A three-helix minibinder for a rhodanese domain from Psychroflexus

This site on the target asks a binder to do two jobs at once. Its middle is greasy, with a tyrosine and several leucines that reward close-fitting nonpolar side chains. Around that middle stand many aspartates and glutamates, which pull in positive charge and push away negative charge. A good binder has to fill the center and answer the acidic rim with the same few turns of helix.

The target is a rhodanese domain-containing protein from Psychroflexus. Every structure and every binding outcome described here is computed from models, not measured.

Target sequence: MEILKNKILKPFVNISIASFLLVSCNFGNSQIEIVTSDEMEYLILADSVQLIDVRSFEDFQNKHIKGAQSIVFDSDFEENIQLLDKTKPVAVYCRTGRRSKECSQILKDQGFTKIYELKGGLEKWEYQDLLIESNTDVEN

Starting binder sequence: LKDEGDEIVEKVREIVEKIIERGGDPERARRRAKRIYPFLRTLILLSKENPGDPEIQEELRARARALNRVVDRILQEVLQ

Here is the predicted structure of the unmutated complex.
Amino acid sequence: MEILKNKILKPFVNISIASFLLVSCNFGNSQIEIVTSDEMEYLILADSVQLIDVRSFEDFQNKHIKGAQSIVFDSDFEENIQLLDKTKPVAVYCRTGRRSKECSQILKDQGFTKIYELKGGLEKWEYQDLLIESNTDVEN
Amino acid sequence: LKDEGDEIVEKVREIVEKIIERGGDPERARRRAKRIYPFLRTLILLSKENPGDPEIQEELRARARALNRVVDRILQEVLQ
Repeated sequence: MEILKNKILKPFVNISIASFLLVSCNFGNSQIEIVTSDEMEYLILADSVQLIDVRSFEDFQNKHIKGAQSIVFDSDFEENIQLLDKTKPVAVYCRTGRRSKECSQILKDQGFTKIYELKGGLEKWEYQDLLIESNTDVEN
Repeated sequence: LKDEGDEIVEKVREIVEKIIERGGDPERARRRAKRIYPFLRTLILLSKENPGDPEIQEELRARARALNRVVDRILQEVLQ
């Protein structure tokens, strides 16, 4: 007879579901999200992100988003991002968004748990009152 | 204030996603969602200008909750 299996092991699946979700969070919980200018402006104003500009330092000095840190995407990038708090979200932008995709992947590989990528880069940025520019543009 | 703002933004993103999933116009959905952000900006800036004033902080939090209820009502209407 086969009456055996009925009562012993059925309930364990429910507990394992919770454990499975925790494992997923630990392994793949880092999320790269592409955000709009509106969403990025909110994140900056709410102090929700460590904002980094990965363009050249000269481009940063000429024009950048207020509150951004200059962390150039060069051979020292992986070392320089270690100064950031990996438990807090990081927002990254470049000129067009192309290079920030590579930077986002490096941040994810280095253990950052939440990464926001500005859609369209600085070129598509919509909030002019948050731009820090060289004063040479103002004289005219 | 941050907790309430985060909920609002998350709901606004969900509203836009649901409208697009139902075949709605993505441009119109984004334009409607865009109108929430001036209110959030005002609340955050006032909070930052008055960091040590508990009465202002409580009033700003109450306004954020009221805005969150408006966003929640819109989300519920979209889910219908």

The starting binder has three helices, and the first two face the target. On helix 1, Val9 packs against the target's Tyr42, the backbones of Gly5 and Asp6 hydrogen-bond to that same tyrosine, and Arg13 pairs with the target's Glu39. On helix 2, Tyr37, Leu40, Ile44 and Leu45 cover the greasy center, while Lys34, Arg41 and Lys48 reach acidic residues. This is the first working design, and each round changes it by one or two mutations.

Round one makes two mutations on helix 2: arginine 41 to isoleucine and lysine 48 to tryptophan. Arg41 packs on the target's Glu41 and Leu45 and forms a salt bridge with Glu41. Lys48 hydrogen-bonds to the backbone of the target's Leu45 and pairs with Asp47. The double mutant is predicted to bind more weakly, so the working design stands. Its modelled pose is too uncertain to read new contacts from, but both mutations remove positive charge facing acids, which probably hurts.

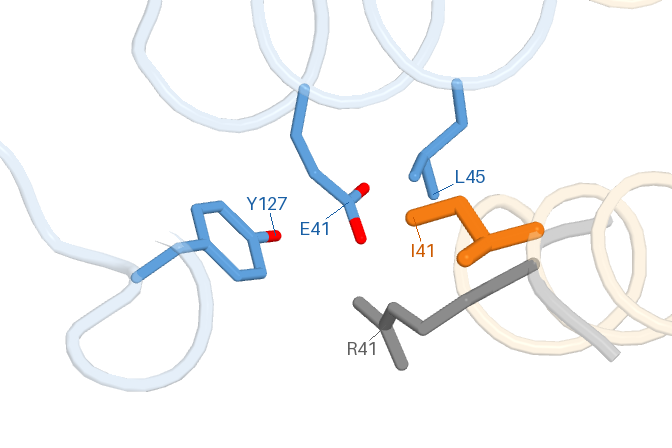
Arginine 41 to isoleucine, old side chain gray and new one orange, laid onto the earlier pose beside the target's Glu41, Leu45 and Tyr127 in blue. In every panel, a dashed line is a polar contact in that particular model; a bond that most other predictions lack is treated as absent in the text.

Round two pairs glycine 5 to lysine on helix 1 with tyrosine 37 to tryptophan on helix 2. Gly5 offers a backbone hydrogen bond to the target's Tyr42; Tyr37 packs on Asp38, Glu39 and Tyr42. The variant ranks lower than the working design, which is kept. No dependable pose shows why. Added bulk at either position may be hard to fit, and the two effects can't be separated.

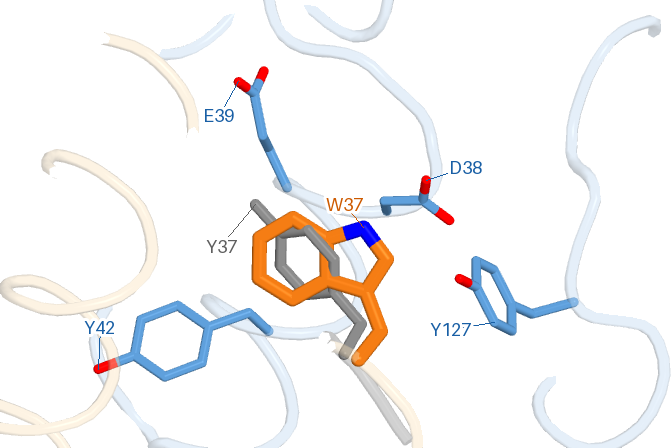
Tyrosine 37 to tryptophan, laid onto the earlier pose, with the target's Asp38, Glu39, Tyr42 and Tyr127.

Round three is a single mutation, valine 9 to tyrosine, in the middle of helix 1, where the valine packs only on the target's Tyr42. This one is expected to be a stronger binder and becomes the working design. Tyr9 now packs on Glu39, Tyr42 and Leu43. The whole pose shifts, and Lys2 and Lys34 lose their packing on Ser48 and Asp38. The larger aromatic ring likely pays for that by covering more of the greasy center.

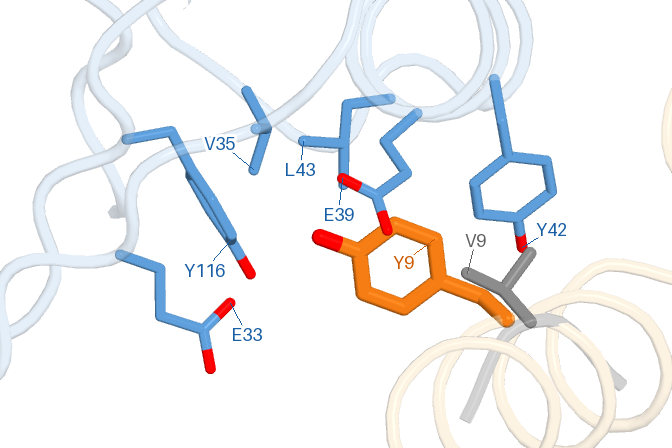
Valine 9 to tyrosine, with the target's Glu33, Val35, Glu39, Tyr42, Leu43 and Tyr116.

Round four changes alanine 33 to serine on helix 2, at a position with no steady contact to the target. The predicted binding is essentially unchanged, and the mutation is not carried forward. Serine makes no steady contact either, which fits a small change away from the interface.

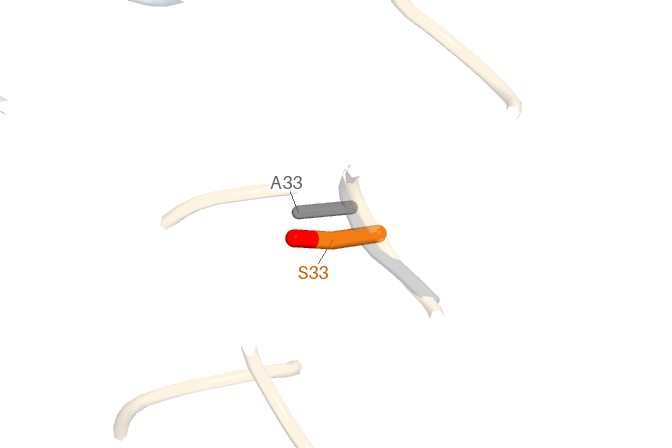
Alanine 33 to serine, where no target residue is close enough to be drawn.

Round five changes arginine 41 to lysine. In the shifted pose, Arg41 packs on the target's Glu41 and forms salt bridges with both Glu41 and Asp129. The lysine variant ranks far lower, and the arginine stays. The modelled pose is not reliable enough to list contacts. Since lysine keeps the positive charge, charge alone can't be the whole story; arginine's broader head group, with more hydrogen-bonding capacity, probably matters between two acids.

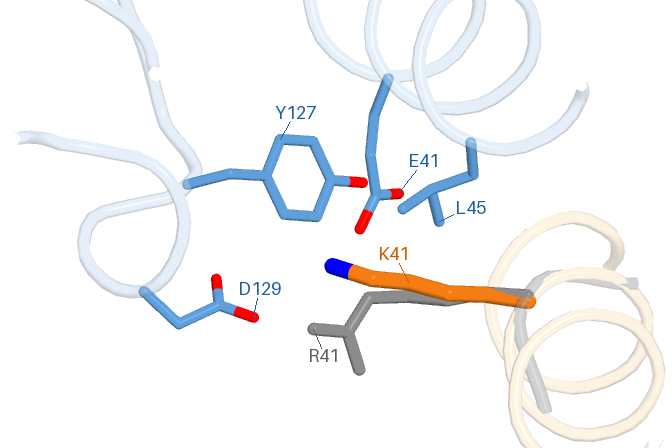
Arginine 41 to lysine, laid onto the earlier pose, with the target's Glu41, Leu45, Tyr127 and Asp129.

Round six joins tyrosine 9 to valine, which restores the original residue, with valine 70 to isoleucine on helix 3. Tyr9 packs on the target's Glu39, Tyr42 and Leu43; Val70 has no steady contact. The pair is predicted to bind much more weakly and is dropped. Its pose is uncertain. Losing the aromatic ring is a plausible part of the cause, in line with round three, but the share due to position 70 is unknown.

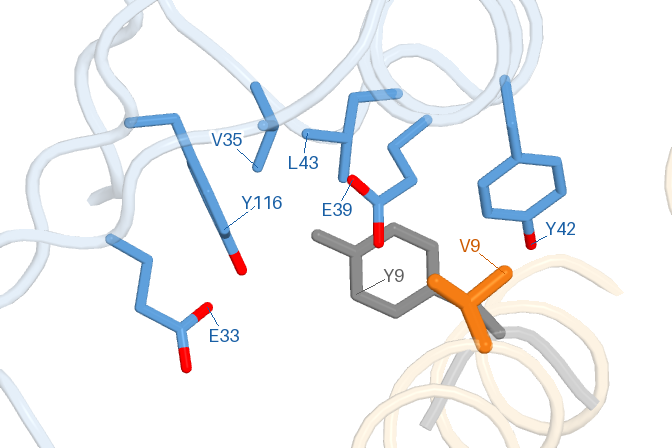
Tyrosine 9 to valine, with the target's Glu33, Val35, Glu39, Tyr42, Leu43 and Tyr116.

Round seven changes lysine 34 to asparagine at the start of the helix 2 contact face. The lysine forms salt bridges with the target's Asp38 and Glu126. Asparagine is expected to make a far weaker binder, and lysine is retained. No trustworthy contacts emerge for Asn34, but it is neutral and can't form either salt bridge.

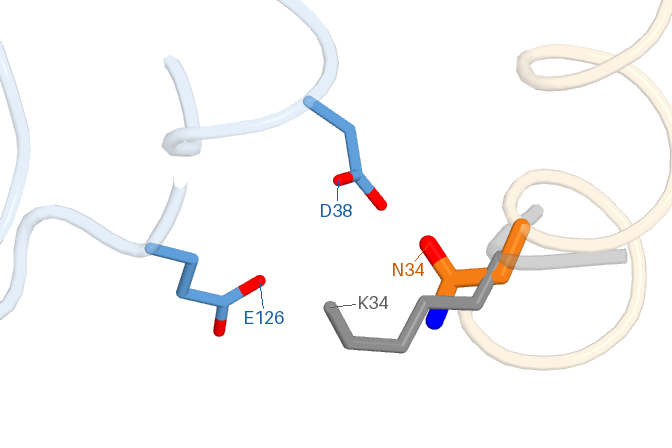
Lysine 34 to asparagine, with the target's Asp38 and Glu126.

Round eight changes lysine 2 to leucine near the start of helix 1, where the lysine hydrogen-bonds to the target's Ser48. The variant ranks lower, and the working design is unchanged. Leu2 packs on Ala46 instead, while Tyr37 gains a hydrogen bond to the backbone of Tyr42 and loses its packing on Glu39. A nonpolar side chain can't replace the lost polar contact, and this seems to outweigh the gains.

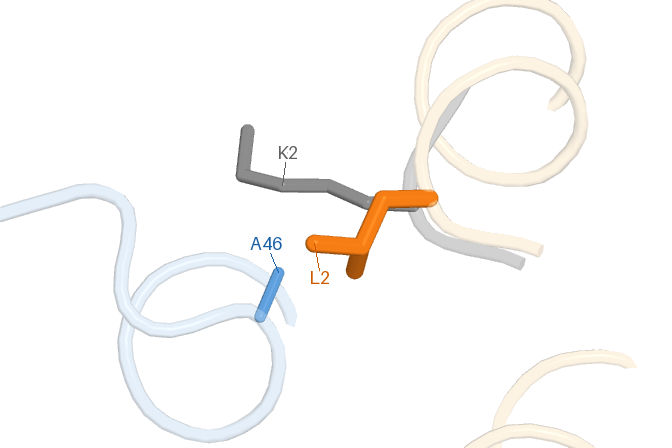
Lysine 2 to leucine, the old binder laid onto the new pose, with the target's Ala46.

Round nine combines arginine 13 to lysine with arginine 41 to asparagine. Arg13 packs on and pairs with the target's Glu33 and Glu39, and hydrogen-bonds to the backbone of Ile34. Arg41 still bridges Glu41 and Asp129. Together the mutations are predicted to weaken binding greatly, and neither is kept. The pose can't be trusted in detail; asparagine's lack of charge near two acids is one likely cost.

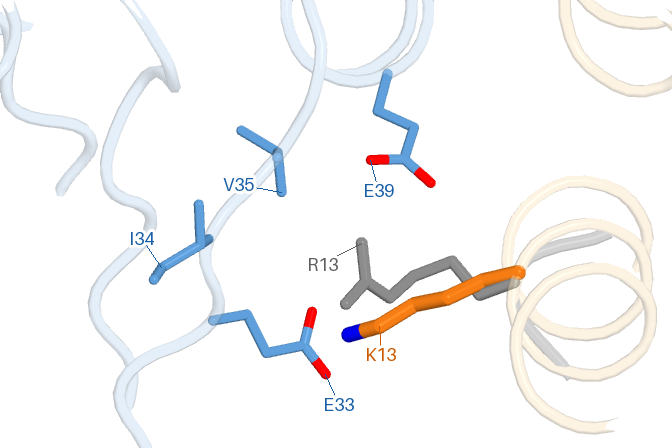
Arginine 13 to lysine, laid onto the earlier pose, with the target's Glu33, Ile34, Val35 and Glu39.

Round ten repeats arginine 13 to lysine, now with arginine 30 to glutamate on helix 2. Arg30 lies near the target's Lys119, a pairing of like charges. The double mutant is expected to be a weaker binder, and both arginines stay. Lys13 keeps only the salt bridge with Glu33, and Glu30 finds no steady contact. The thinner set of contacts at position 13 is the likelier cause, though the pair leaves this unproven.

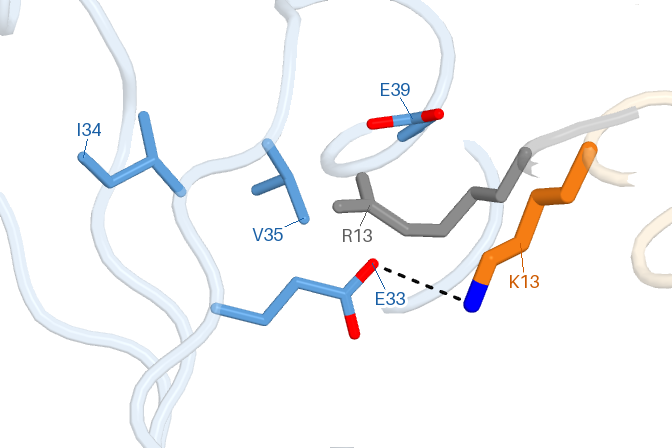
Arginine 13 to lysine, with the target's Glu33, Ile34, Val35 and Glu39.

Round eleven brings lysine 48 to arginine on helix 2 and glutamate 55 to arginine on helix 3. Lys48 hydrogen-bonds to the backbone of the target's Leu45 and pairs with Asp47; Glu55 has no steady contact. The double mutant ranks higher and becomes the working design. Arg48 keeps the hydrogen bond and packs on Leu45, but gives up the salt bridge. Tyr37 trades its packing on Glu39 for hydrogen bonds to Glu41 and to the backbones of Asp38 and Tyr42. Extra positive charge from Arg55 may also help against an acidic target, so the credit is shared.

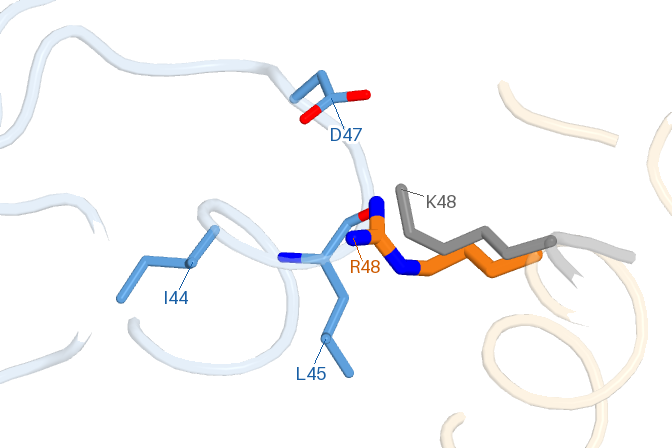
Lysine 48 to arginine, with the target's Ile44, Leu45 and Asp47.

Round twelve returns to alanine 33 to serine and adds proline 38 to arginine, also on helix 2. Neither old residue has a steady target contact. The pair is predicted to bind more tightly and is carried forward. The new residues still make no steady contact, yet Tyr9 gains a hydrogen bond to Glu33, and Tyr37 packs on Glu39 again while losing the three hydrogen bonds it had just gained. Serine 33 alone did little in round four, which points toward Arg38, but that was in an earlier background and the contacts don't settle it.

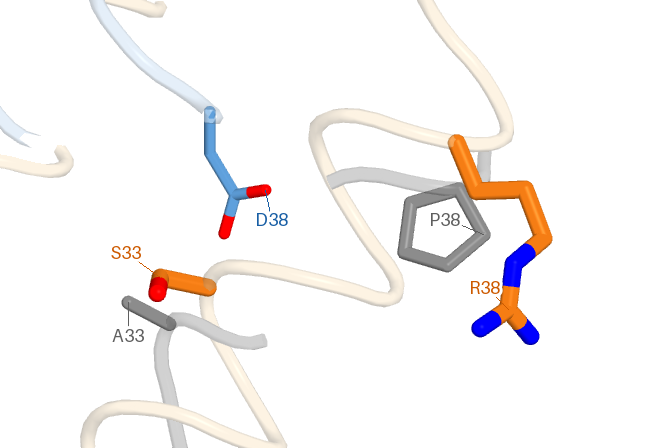
Alanine 33 to serine and proline 38 to arginine, with the target's Asp38.

Round thirteen removes a single hydroxyl: tyrosine 37 to phenylalanine. Tyr37 packs on the target's Asp38, Glu39 and Tyr42. Phenylalanine ranks higher and is kept. Phe37 packs on the same three residues, and Arg13 regains its hydrogen bond to the backbone of Ile34, while Glu10 comes near the like-charged Glu33. The hydroxyl was making no steady hydrogen bond in this working design, so losing it probably costs little and leaves a more nonpolar ring.

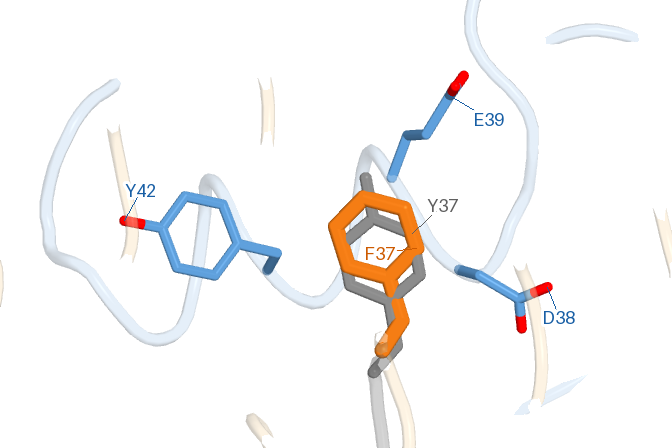
Tyrosine 37 to phenylalanine, with the target's Asp38, Glu39 and Tyr42.

Round fourteen makes two mutations on helix 1, lysine 2 to arginine and aspartate 6 to leucine. Lys2 hydrogen-bonds to the target's Ser48; Asp6 bonds to Tyr42 through both its backbone and its side chain. The variant is expected to be a far weaker binder and is set aside. Arg2 does gain a salt bridge with Asp47 and a hydrogen bond to the backbone of Ala46, and Ile44 packs on Ala46. Leu6, however, keeps only the backbone bond, Tyr9 loses Glu33, and Arg41 loses its packing on Tyr127. The lost polar contacts likely outweigh the new ones.

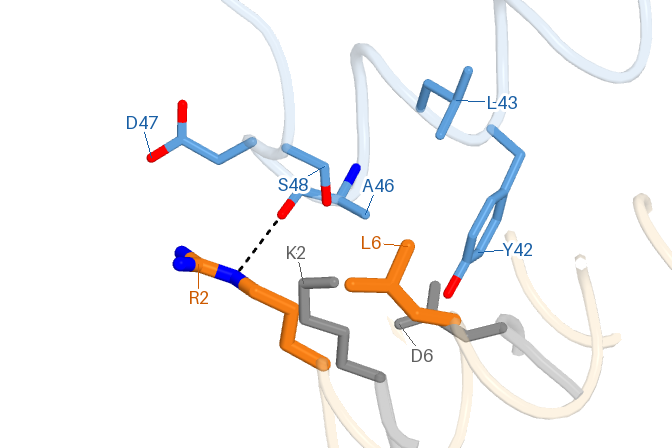
Lysine 2 to arginine and aspartate 6 to leucine, with the target's Tyr42, Leu43, Ala46, Asp47 and Ser48.

Round fifteen changes lysine 34 to aspartate. The lysine packs on the target's Asp38 and forms salt bridges with Asp38 and Glu126. Aspartate ranks far lower, and lysine remains. The pose is unclear, but a negative charge placed near two acids would be expected to repel them.

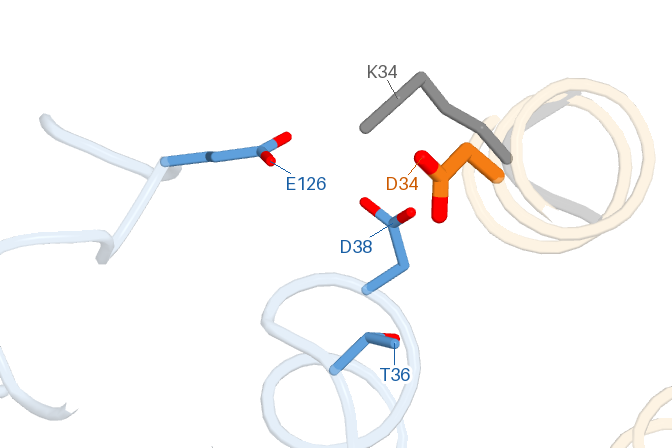
Lysine 34 to aspartate, laid onto the earlier pose, with the target's Thr36, Asp38 and Glu126.

Round sixteen changes arginine 32 to isoleucine on helix 2, at a position without steady target contact. Predicted binding stays about level, and the arginine is kept. Isoleucine makes no steady contact either, consistent with a residue outside the interface.

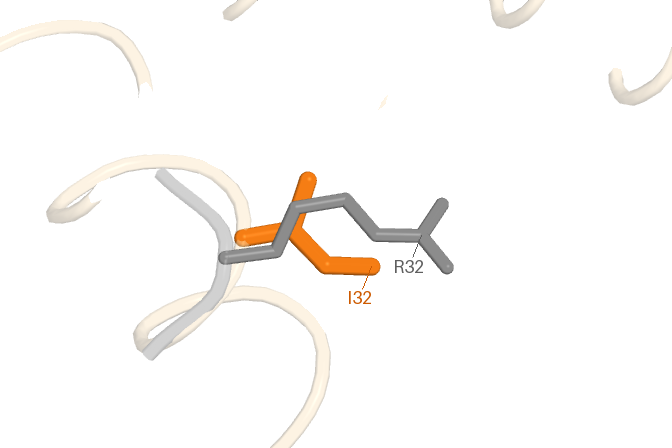
Arginine 32 to isoleucine, where no target residue is close enough to be drawn.

Round seventeen joins aspartate 6 to serine with isoleucine 44 to leucine. Asp6 again bonds to the target's Tyr42 by backbone and side chain, and Ile44 packs on Tyr42 and Leu45. The pair is predicted to bind much more weakly and is rejected. Leu44 packs on the same residues and binder Leu45 gains packing on target Leu45, but Ser6 keeps only the backbone bond and Lys2 loses Ser48. The missing side-chain bond at position 6 is a reasonable suspect, not an isolated one.

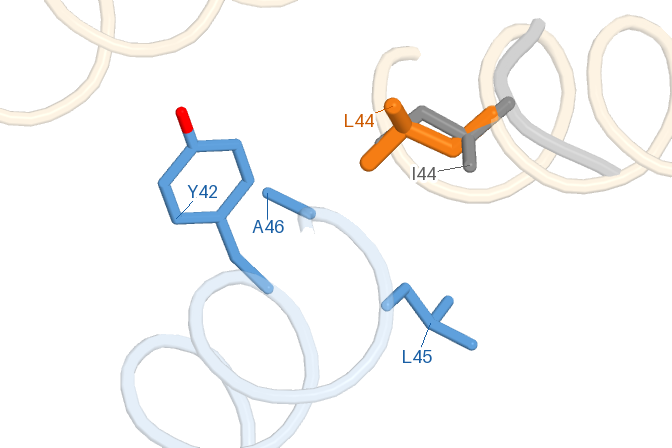
Isoleucine 44 to leucine, with the target's Tyr42, Leu45 and Ala46.

The best design overall is therefore the one from round thirteen, predicted to bind far more tightly than the start. It carries Tyr9, Ser33, Phe37, Arg38, Arg48 and Arg55.

Final binder sequence: LKDEGDEIYEKVREIVEKIIERGGDPERARRRSKRIFRFLRTLILLSRENPGDPRIQEELRARARALNRVVDRILQEVLQ

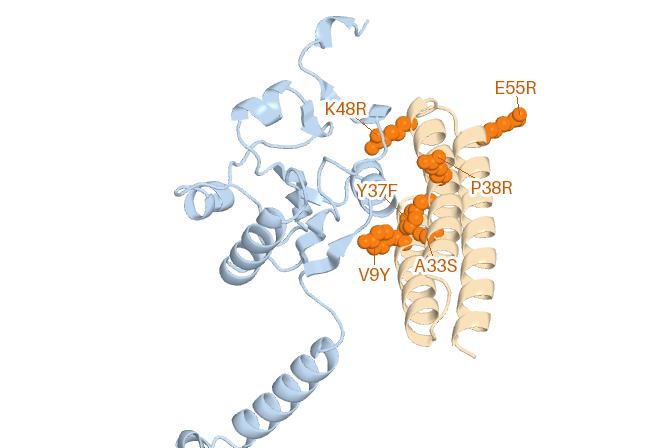
The whole final complex, target pale blue and binder pale orange, with the side chains that differ from the start shown as orange spheres.

What does this target want from a binder? The predictions favor aromatic rings over the greasy center: tyrosine at position 9 rather than valine, and phenylalanine at 37 rather than tyrosine. Leu40 and Ile44 complete that surface, though Leu40 is never varied and Ile44 only alongside another mutation.

Around the center, the predictions favor positive charge of the right shape. Position 34 wants lysine, since neutral and negative replacements both fare far worse. Position 41 wants arginine specifically, since even lysine falls well short. Arginine also looks preferable at 13, and at 48 it comes with a gain, but those mutations always had partners. At position 2, lysine's polar reach to Ser48 is favored over leucine, while arginine there remains unresolved. Asp6 is an instructive exception to the charge rule: an acid seems useful there because it hydrogen-bonds to Tyr42, though both replacements were tested in pairs.

What the predictions advise against is removing or reversing positive charge beside the target's acids, and treating lysine and arginine as interchangeable. Positions 32 and 33 tolerate change but offer little by themselves.